An arginine in a surface loop marks this site, offering a binder both a positive charge and a long stem to pack against. It belongs to the target, a septal ring lytic transglycosylase RlpA family lipoprotein from a Bacteroidota bacterium, of which the sequence here may be a single domain. The starting design is a helical minibinder of 92 residues.

Target sequence: MGSVYAQELRNTGMASTYASCDVGQPTASGEVYQSTLYTACHATLPFGTVVRVTNLRTNKSVLVTINDRFDYKTNRVIDVSNVAATELGLFENVAPLVSIEVVSTPTEETKATTPANEG

Starting binder sequence: GFSKEDLEIMLMVAIIVLREAKKRGEKLSLKTVKKDFKEGMREYYEINGIDEKEFKKKYENMSLKEFKKLMKMIKKEVSDEIRELFEELLNQ

The predicted pose of the binder on its target:
């Protein structure tokens, strides 16, 4: 037996959400940020990846689709849309800590709404 | 003390360690969980490129008494479901 925390640690960390001035601006995928859609920023996951985000404090979870990027920052794992943050109860407590689990990855079929490439 | 960021990291690692121990069917004890918590914190610092000197100053020599106090503080920050794991640990 030993420590197997590395995987969980890479998928767990701080979460944040978008500012109101971000509404209507393009994301890194070229899609427009909309506060009412279940989308998210991740440093490296392909656009179109669906992840389950779980609030570590409450065990509430939501599904979001990665359509944006942020520059890597220590202890930051994901930024979620405003509706997702609200559903998670993300800021009801002191620390907005989440874990993420990949549920599905994009294929050409799931990315047919934009030019086919990976983000 | 610990900064706000430190408390957030410790909360995260404590939850991970306790959940993993329960998944393995392990009996929770302060001594064993402290060891695993220290390892989890070391792994966190390593993954994130944070200076190992900072890890050593804070966690290398943490006593069981200090660890128990920390777990009591963290327990206040979690939901009832998750809090049960901390209570099982703390009622040793």
């Amino acid at each position: 037996m030993g420590s197997v925390y590395a995987q969980e640690l890479r998928n767990t960390g701080m979460a944040s959400t978008y500012a109101s001035c971000d509404v209507g601006q393009p994301t890194a995928s070229g899609e427009v940020y909309q506060s009412t859609l279940y989308t998210a920023c991740h440093a490296t996951l392909p656009f179109g990846t669906v992840v389950r985000v779980t609030n570590l404090r409450t065990n509430k979870s939501v599904l979001v689709t990665i359509n944006d990027r942020f520059d890597y920052k220590t202890n930051r794992v994901i930024d979620v849309s405003n509706v997702a943050a609200t559903e998670l109860g993300l800021f009801e407590n002191v620390a907005p800590l989440v874990s993420i689990e990949v549920v599905s990855t994009p294929t050409e079929e799931t990315k047919a709404t934009t030019p086919a490439n990976e983000g | 003390g610990f900064s706000k960021e430190d408390l957030e990291i410790m909360l995260m690692v404590a939850i991970i360690v306790l959940r993993e121990a329960k998944k393995r069917g392990e009996k929770l004890s302060l001594k064993t969980v402290k060891k695993d918590f220290k390892e989890g914190m070391r792994e966190y610092y390593e993954i994130n490129g944070i200076d190992e000197k900072e890890f050593k100053k804070k966690y290398e020599n943490m006593s069981l008494k200090e660890f128990k106090k920390l777990m009591k503080m963290i327990k206040k920050e979690v939901s009832d479901e998750i809090r049960e794991l901390f209570e099982e640990l703390l009622n040793q």

The site combines the target's Arg57 and its neighbours Leu56, Thr58 and Asn59 with a helix bearing Tyr5, Glu8 and Leu9. All structures and binding outcomes here come from computation, with nothing measured in the lab. Each mutant carries replacements in the binder and is compared with the parent, the best design up to that point.

## Mutant 1

Does L11I/M12Y reduce how well the binder holds the target?

Prediction: Yes, the hold is greatly reduced. In the parent's first helix, Leu11 packs against the target's Leu97 and Met12 against its Thr12. The mutant cannot be placed reliably on the target. Isoleucine branches near the backbone and tyrosine is bulkier and stiffer than methionine, so either could spoil a close fit.

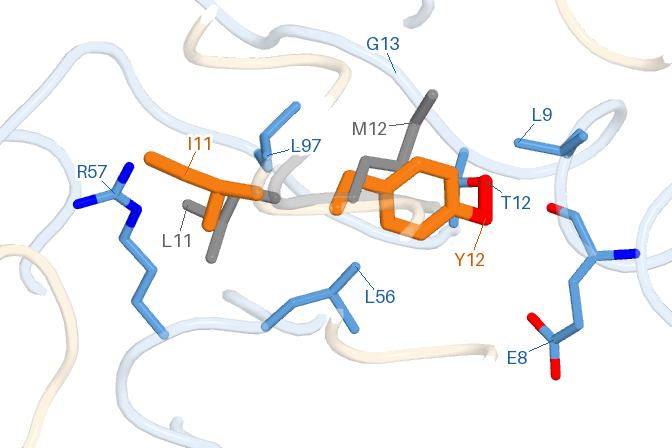
L11I/M12Y beside the target's Thr12, Leu56 and Leu97, with old side chains in gray, new ones in orange and target residues in blue. These views use one predicted model apiece and draw its polar contacts as dashes; the text goes by what most predictions agree on, which may be fewer bonds.

## Mutant 2

Where does E43L stand relative to the parent in binding the target?

Prediction: Behind the parent. Glu43, in the binder's second helix, hydrogen-bonds to the target's Ser3 and Ala6 backbone and rests against its Tyr5. With leucine, no dependable binding arrangement emerges. This edge of the site may prefer a side chain with glutamate's reach and polar tip.

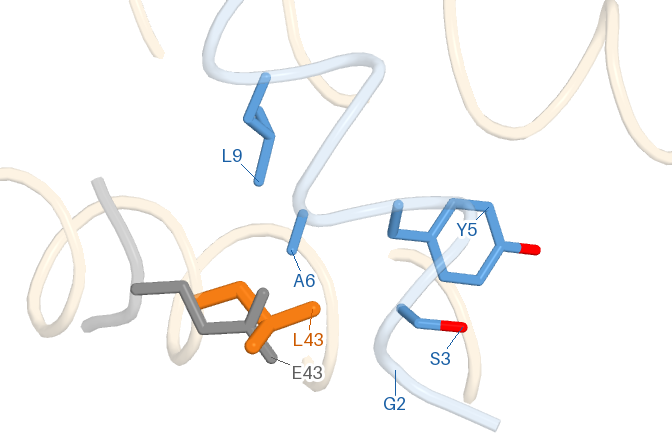
E43L near the target's Ser3, Tyr5 and Ala6.

## Mutant 3

Is the E8D/G40A/E54D/E77Q version a better binder than the parent?

Prediction: Yes, it is better, and it becomes the parent. The binder's Glu8 packs on the target's Met14 and Ala95, whereas the shorter Asp8 forms a salt bridge with Arg57 and touches Ala95 and Leu97. Binder Gln77 keeps a hydrogen bond to Arg57 but gives up the salt bridge Glu77 makes. Binder Ala40 supplies a methyl group against the target's Tyr5, which glycine only grazes, while position 54 stays off the interface.

The binder's Glu43 also loses its hydrogen bonds, so these appear dispensable here. No single replacement can be credited with the gain.

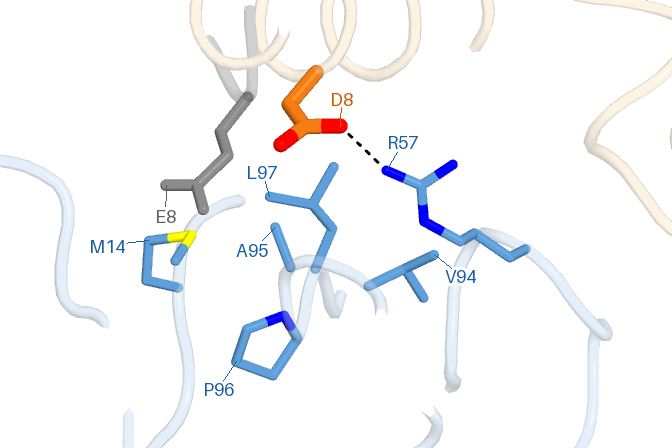
E8D near the target's Met14, Arg57, Ala95 and Leu97.

## Mutant 4

Does I16L/E81L render the binder less effective at binding the target?

Prediction: Yes, less effective. Binder Leu16 covers the same target residues as isoleucine: Glu8, Leu9 and Thr12. In the binder's fifth helix, Leu81 merely rests on the target's Asn59, where glutamate makes a hydrogen bond. That lost bond is a plausible cause, though a subtler misfit at position 16 remains possible.

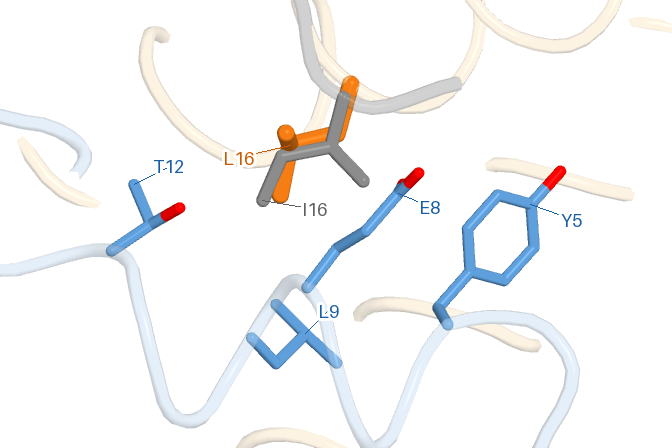
I16L beside the target's Glu8, Leu9 and Thr12.

## Mutant 5

Does V17I/R19N/E43N/E81Q undermine what the parent already does well?

Prediction: Yes, severely, and the model settles on no convincing complex. In the parent, Val17 touches the target's Tyr5, Arg19 and Glu81 hydrogen-bond to its Asn59, and Glu43 lies against its Gly2, Ala6 and Leu9. The shorter asparagines may fail to reach their partners, but the four replacements cannot be judged separately.

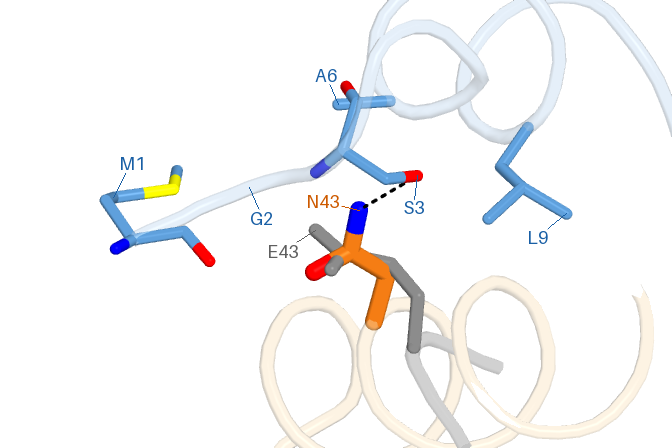
E43N near the target's Gly2, Ala6 and Leu9.

## Mutant 6

Does I15R/E20Q/D36E/S79M loosen the binder's hold on the target?

Prediction: Yes, the hold is reduced. Some changes look helpful: binder Gln20 turns a like-charge encounter with the target's Glu8 into a hydrogen bond, and binder Glu36 gains one to Tyr5. However, Arg15 puts a charged side chain in place of isoleucine against the target's hydrophobic Leu56. In a binder loop, Met79 lacks serine's backbone hydrogen bond to Arg57 and its packing on Thr58. These costs may outweigh the new bonds.

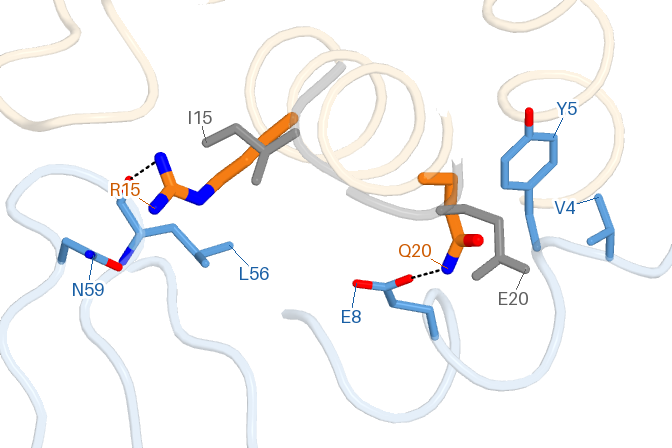
E20Q and I15R near the target's Tyr5, Glu8 and Leu56.

## Mutant 7

How does S79P compare with the parent in binding the target?

Prediction: About level, and the parent stays. Proline has no backbone NH, and the binder's backbone hydrogen bond to the target's Arg57 disappears. Its ring instead lies against Arg57, Thr58 and Asn59. This packing may compensate, something the methionine in mutant 6 does not offer.

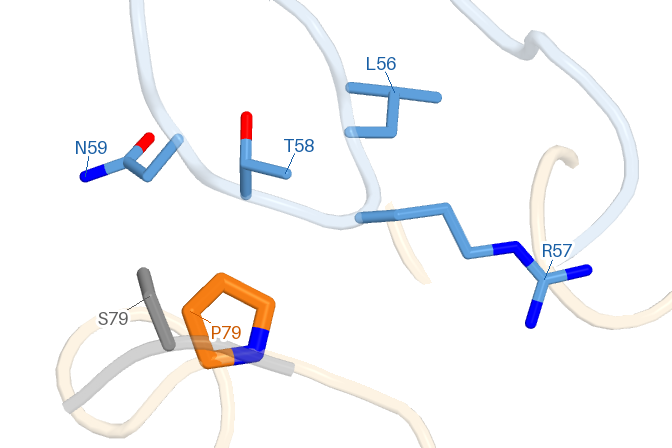
S79P beside the target's Arg57, Thr58 and Asn59.

## Mutant 8

Does the A21M version bind better than the parent?

Prediction: Yes, far better, and it becomes the parent. Ala21, in the binder's first helix, makes no lasting contact, and methionine only brushes the target's Tyr5. Elsewhere, binder Asp36 gains a hydrogen bond to Tyr5, and binder Leu11 and Val78 now pack on Arg57, although Ile82 leaves the target's Leu56.

Direct contact does not explain so large a gain. Methionine may instead help seat the binder's helices so that other side chains meet the target more closely.

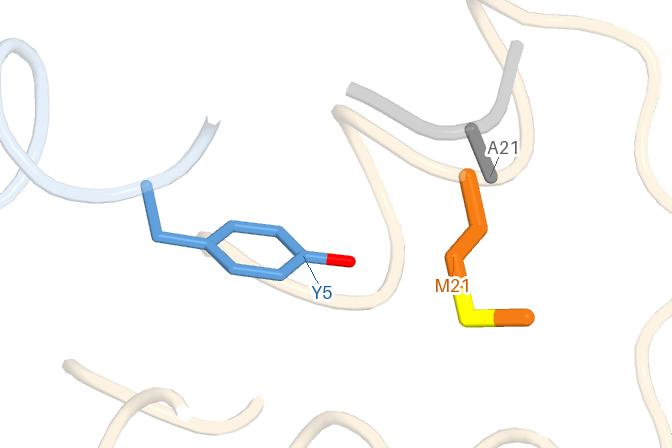
A21M near the target's Tyr5.

## Mutant 9

Does L11E make the binder less effective against the target?

Prediction: Yes, much less effective. Binder Leu11 packs on the target's Arg57, while Glu11 forms a salt bridge with it and touches Leu97. Meanwhile, binder Asp8 loses its own bridge to Arg57, and binder Met12 loses contact with Leu56. The new acid seems to displace an existing partner while sacrificing hydrophobic cover, so a new salt bridge need not be a net gain.

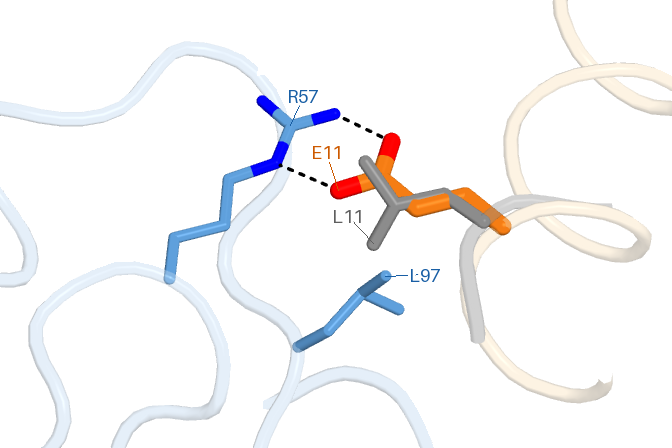
L11E beside the target's Arg57 and Leu97.

## Mutant 10

Does I15L/A40P/I47A/E81Q undercut the parent's binding?

Prediction: Yes, heavily, leaving no trustworthy placement on the target. The parent's Ile15 meets the target's Leu56, Ala40 meets Tyr5, Ile47 meets Leu9 and Arg10, and Glu81 bonds to Asn59. Proline could distort the binder's second helix, and alanine at 47 removes much of a hydrophobic side chain. Both are suspects, but neither is tested alone.

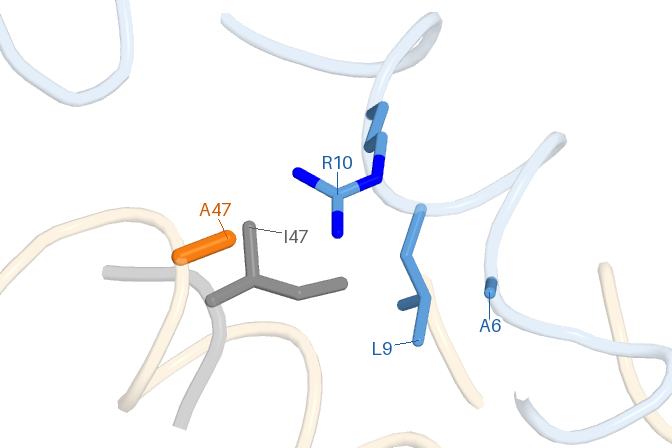
I47A, laid onto the parent's pose, near the target's Ala6, Leu9 and Arg10.

## Mutant 11

Does D8V/L11M/A40R/E81R reduce the binder's grip on the target?

Prediction: Yes, sharply, and the binding position becomes uncertain. Valine cannot reproduce the salt bridge from binder Asp8 to the target's Arg57, and Met11 alters the packing on that same arginine. Binder Arg40 may crowd the target's Tyr5, where alanine fits, while Arg81 reverses the charge facing Asn59. Any of these could contribute.

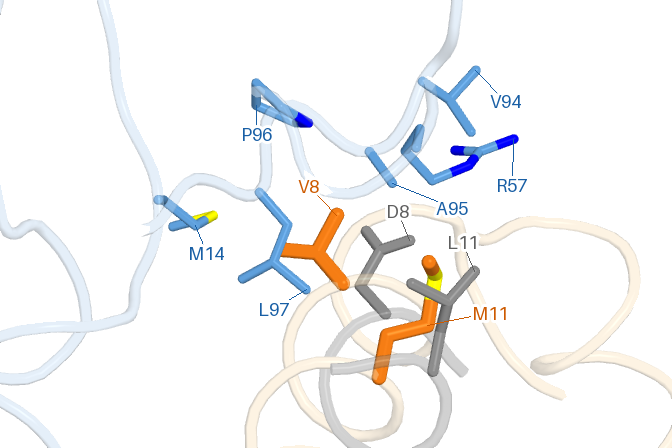
D8V and L11M near the target's Arg57, Ala95 and Leu97.

## Mutant 12

Where does E20P/Y44N/E81I/I82V stand against the parent?

Prediction: Behind the parent. Binder Pro20 loses glutamate's contacts with the target's Tyr5 and Glu8 and may disturb the first helix. Binder Ile81 cannot hydrogen-bond to the target's Asn59 and scarcely reaches it. The smaller Asn44 still touches the target's Leu9, and Val82 still meets Arg57, Thr58 and Asn59. The visible losses thus lie at positions 20 and 81, though their shares are unknown.

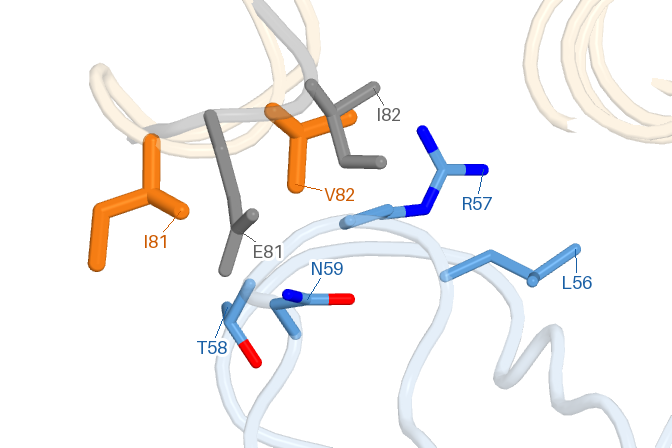
I82V and E81I beside the target's Arg57, Thr58 and Asn59.

## Mutant 13

Is the R24I/E81K version a stronger binder than the parent?

Prediction: No, it is far poorer. Binder Arg24 hydrogen-bonds to the target's Tyr5, whereas isoleucine makes no stable contact. Lys81 drops glutamate's hydrogen bond to the target's Asn59, and the binder's Val78 slips off Arg57. Losing polar anchors on both sides of the site may account for the fall.

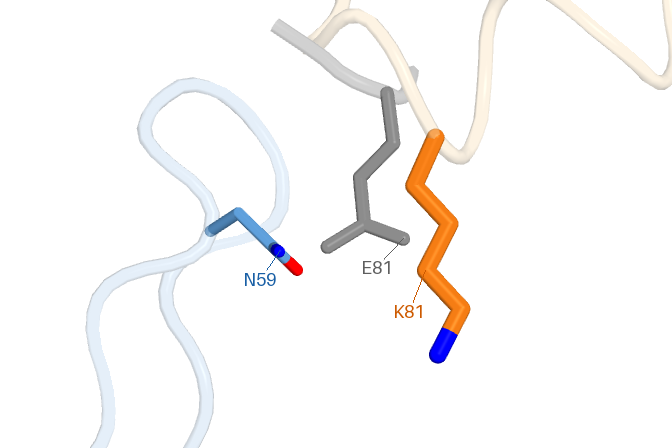
E81K near the target's Asn59.

## Mutant 14

Does I16N/I47Y/D80S/E81L render the binder less effective?

Prediction: Yes, far less effective, with no reliable complex. Asparagine puts a polar group where binder Ile16 covers the target's Glu8, Leu9 and Thr12. Tyrosine may be too bulky where binder Ile47 meets Leu9 and Arg10, and Leu81 again cannot hydrogen-bond to Asn59. Binder Asp80 only skims the target's Thr58, making it a less obvious suspect.

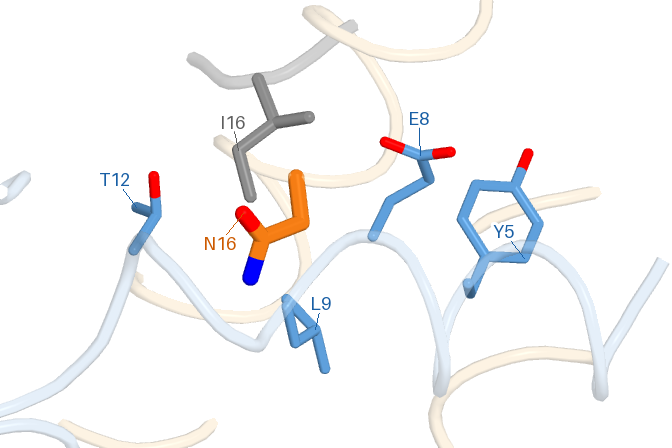
I16N beside the target's Glu8, Leu9 and Thr12.

## Mutant 15

Does D8E/R19K undermine the parent's binding?

Prediction: No, it roughly keeps pace, and the parent stays. Binder Glu8 still packs on the target's Ala95 but lacks aspartate's salt bridge to Arg57. Binder Lys19 hydrogen-bonds to the target's Asn59, which Arg19 only brushes in this parent. A loss and a gain may cancel, or both may be small.

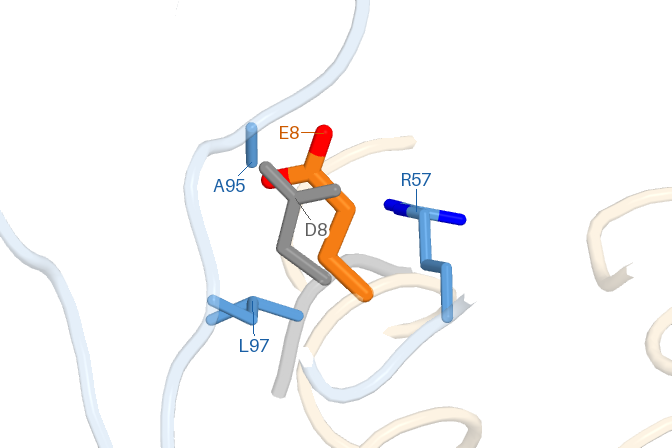
D8E near the target's Arg57, Ala95 and Leu97.

## Mutant 16

Does R19K/E20S weaken the binder's hold on the target?

Prediction: No, the hold becomes firmer, and this mutant becomes the parent. Binder Lys19 again bonds to the target's Asn59, this time with binder Asp8 retained. Ser20 keeps glutamate's contact with the target's Tyr5 while removing a negative charge close to its Glu8. Relief of that repulsion probably helps, although neither replacement is tested alone.

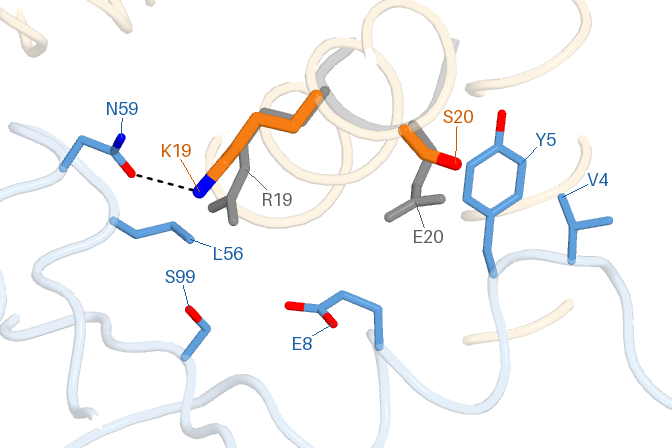
E20S and R19K near the target's Tyr5, Glu8 and Asn59.

## Mutant 17

How does L11Y/M12L/E39D/Q77H rank against the parent in binding?

Prediction: Far behind the parent. Binder Tyr11 still packs on the target's Arg57, and His77 bonds to it through the backbone, but binder Asp8 loses its salt bridge and Val78 its packing there. Binder Leu12 keeps the target's Thr12 but trades Leu56 for Leu97, and the shorter Asp39 no longer reaches Ser3. The larger rings may disrupt the arrangement around Arg57, though the other losses could matter too.

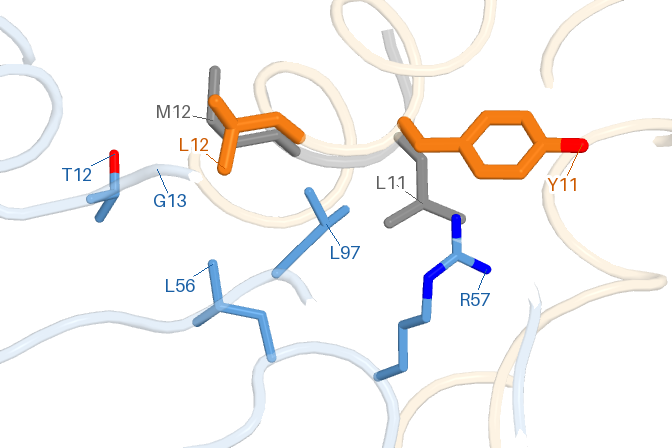
M12L and L11Y near the target's Thr12, Leu56, Arg57 and Leu97.

## What the target wants

The best design is mutant 16, which carries E8D/R19K/E20S/A21M/G40A/E54D/E77Q. It is predicted to bind far better than the starting design, with a confidently modelled interface.

Final binder sequence: GFSKEDLDIMLMVAIIVLKSMKKRGEKLSLKTVKKDFKEAMREYYEINGIDEKDFKKKYENMSLKEFKKLMKMIKKQVSDEIRELFEELLNQ

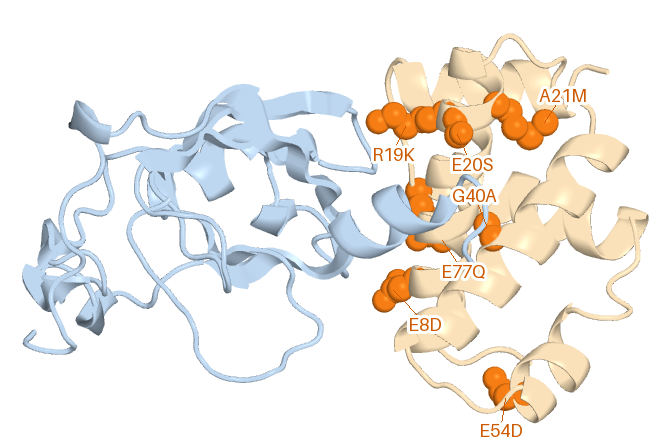
The final complex, with the target in pale blue, the binder in pale orange and side chains that differ from the start as orange spheres.

Around the target's Arg57, the predictions favor a mix of polar bonds and packing: a short acid at binder position 8, leucine at 11, a hydrogen-bonding side chain at 77, and Val78 and Ile82 alongside. Position 79 accepts serine or proline. Facing the target's Asn59, they favor Lys19 and Glu81. Every mutant replacing Glu81 fares worse, although each also carries other replacements.

At the target's Tyr5, the favored design offers small side chains at binder positions 20 and 40, packing from Val17 and hydrogen bonds from Arg24 and Asp36. Met21 brings the clearest single predicted gain, apparently indirectly. Binder Met12, Ile15, Ile16, Tyr44 and Ile47 cover the patch formed by the target's Leu9, Thr12 and Leu56, while Glu43 supplies a long polar side chain near its Ser3.

The predictions argue most directly against glutamate at binder position 11 and leucine at 43. More tentatively, they discourage an acid facing the target's Glu8, prolines within the contacting helices, and polar or bulkier substitutes in the hydrophobic patch.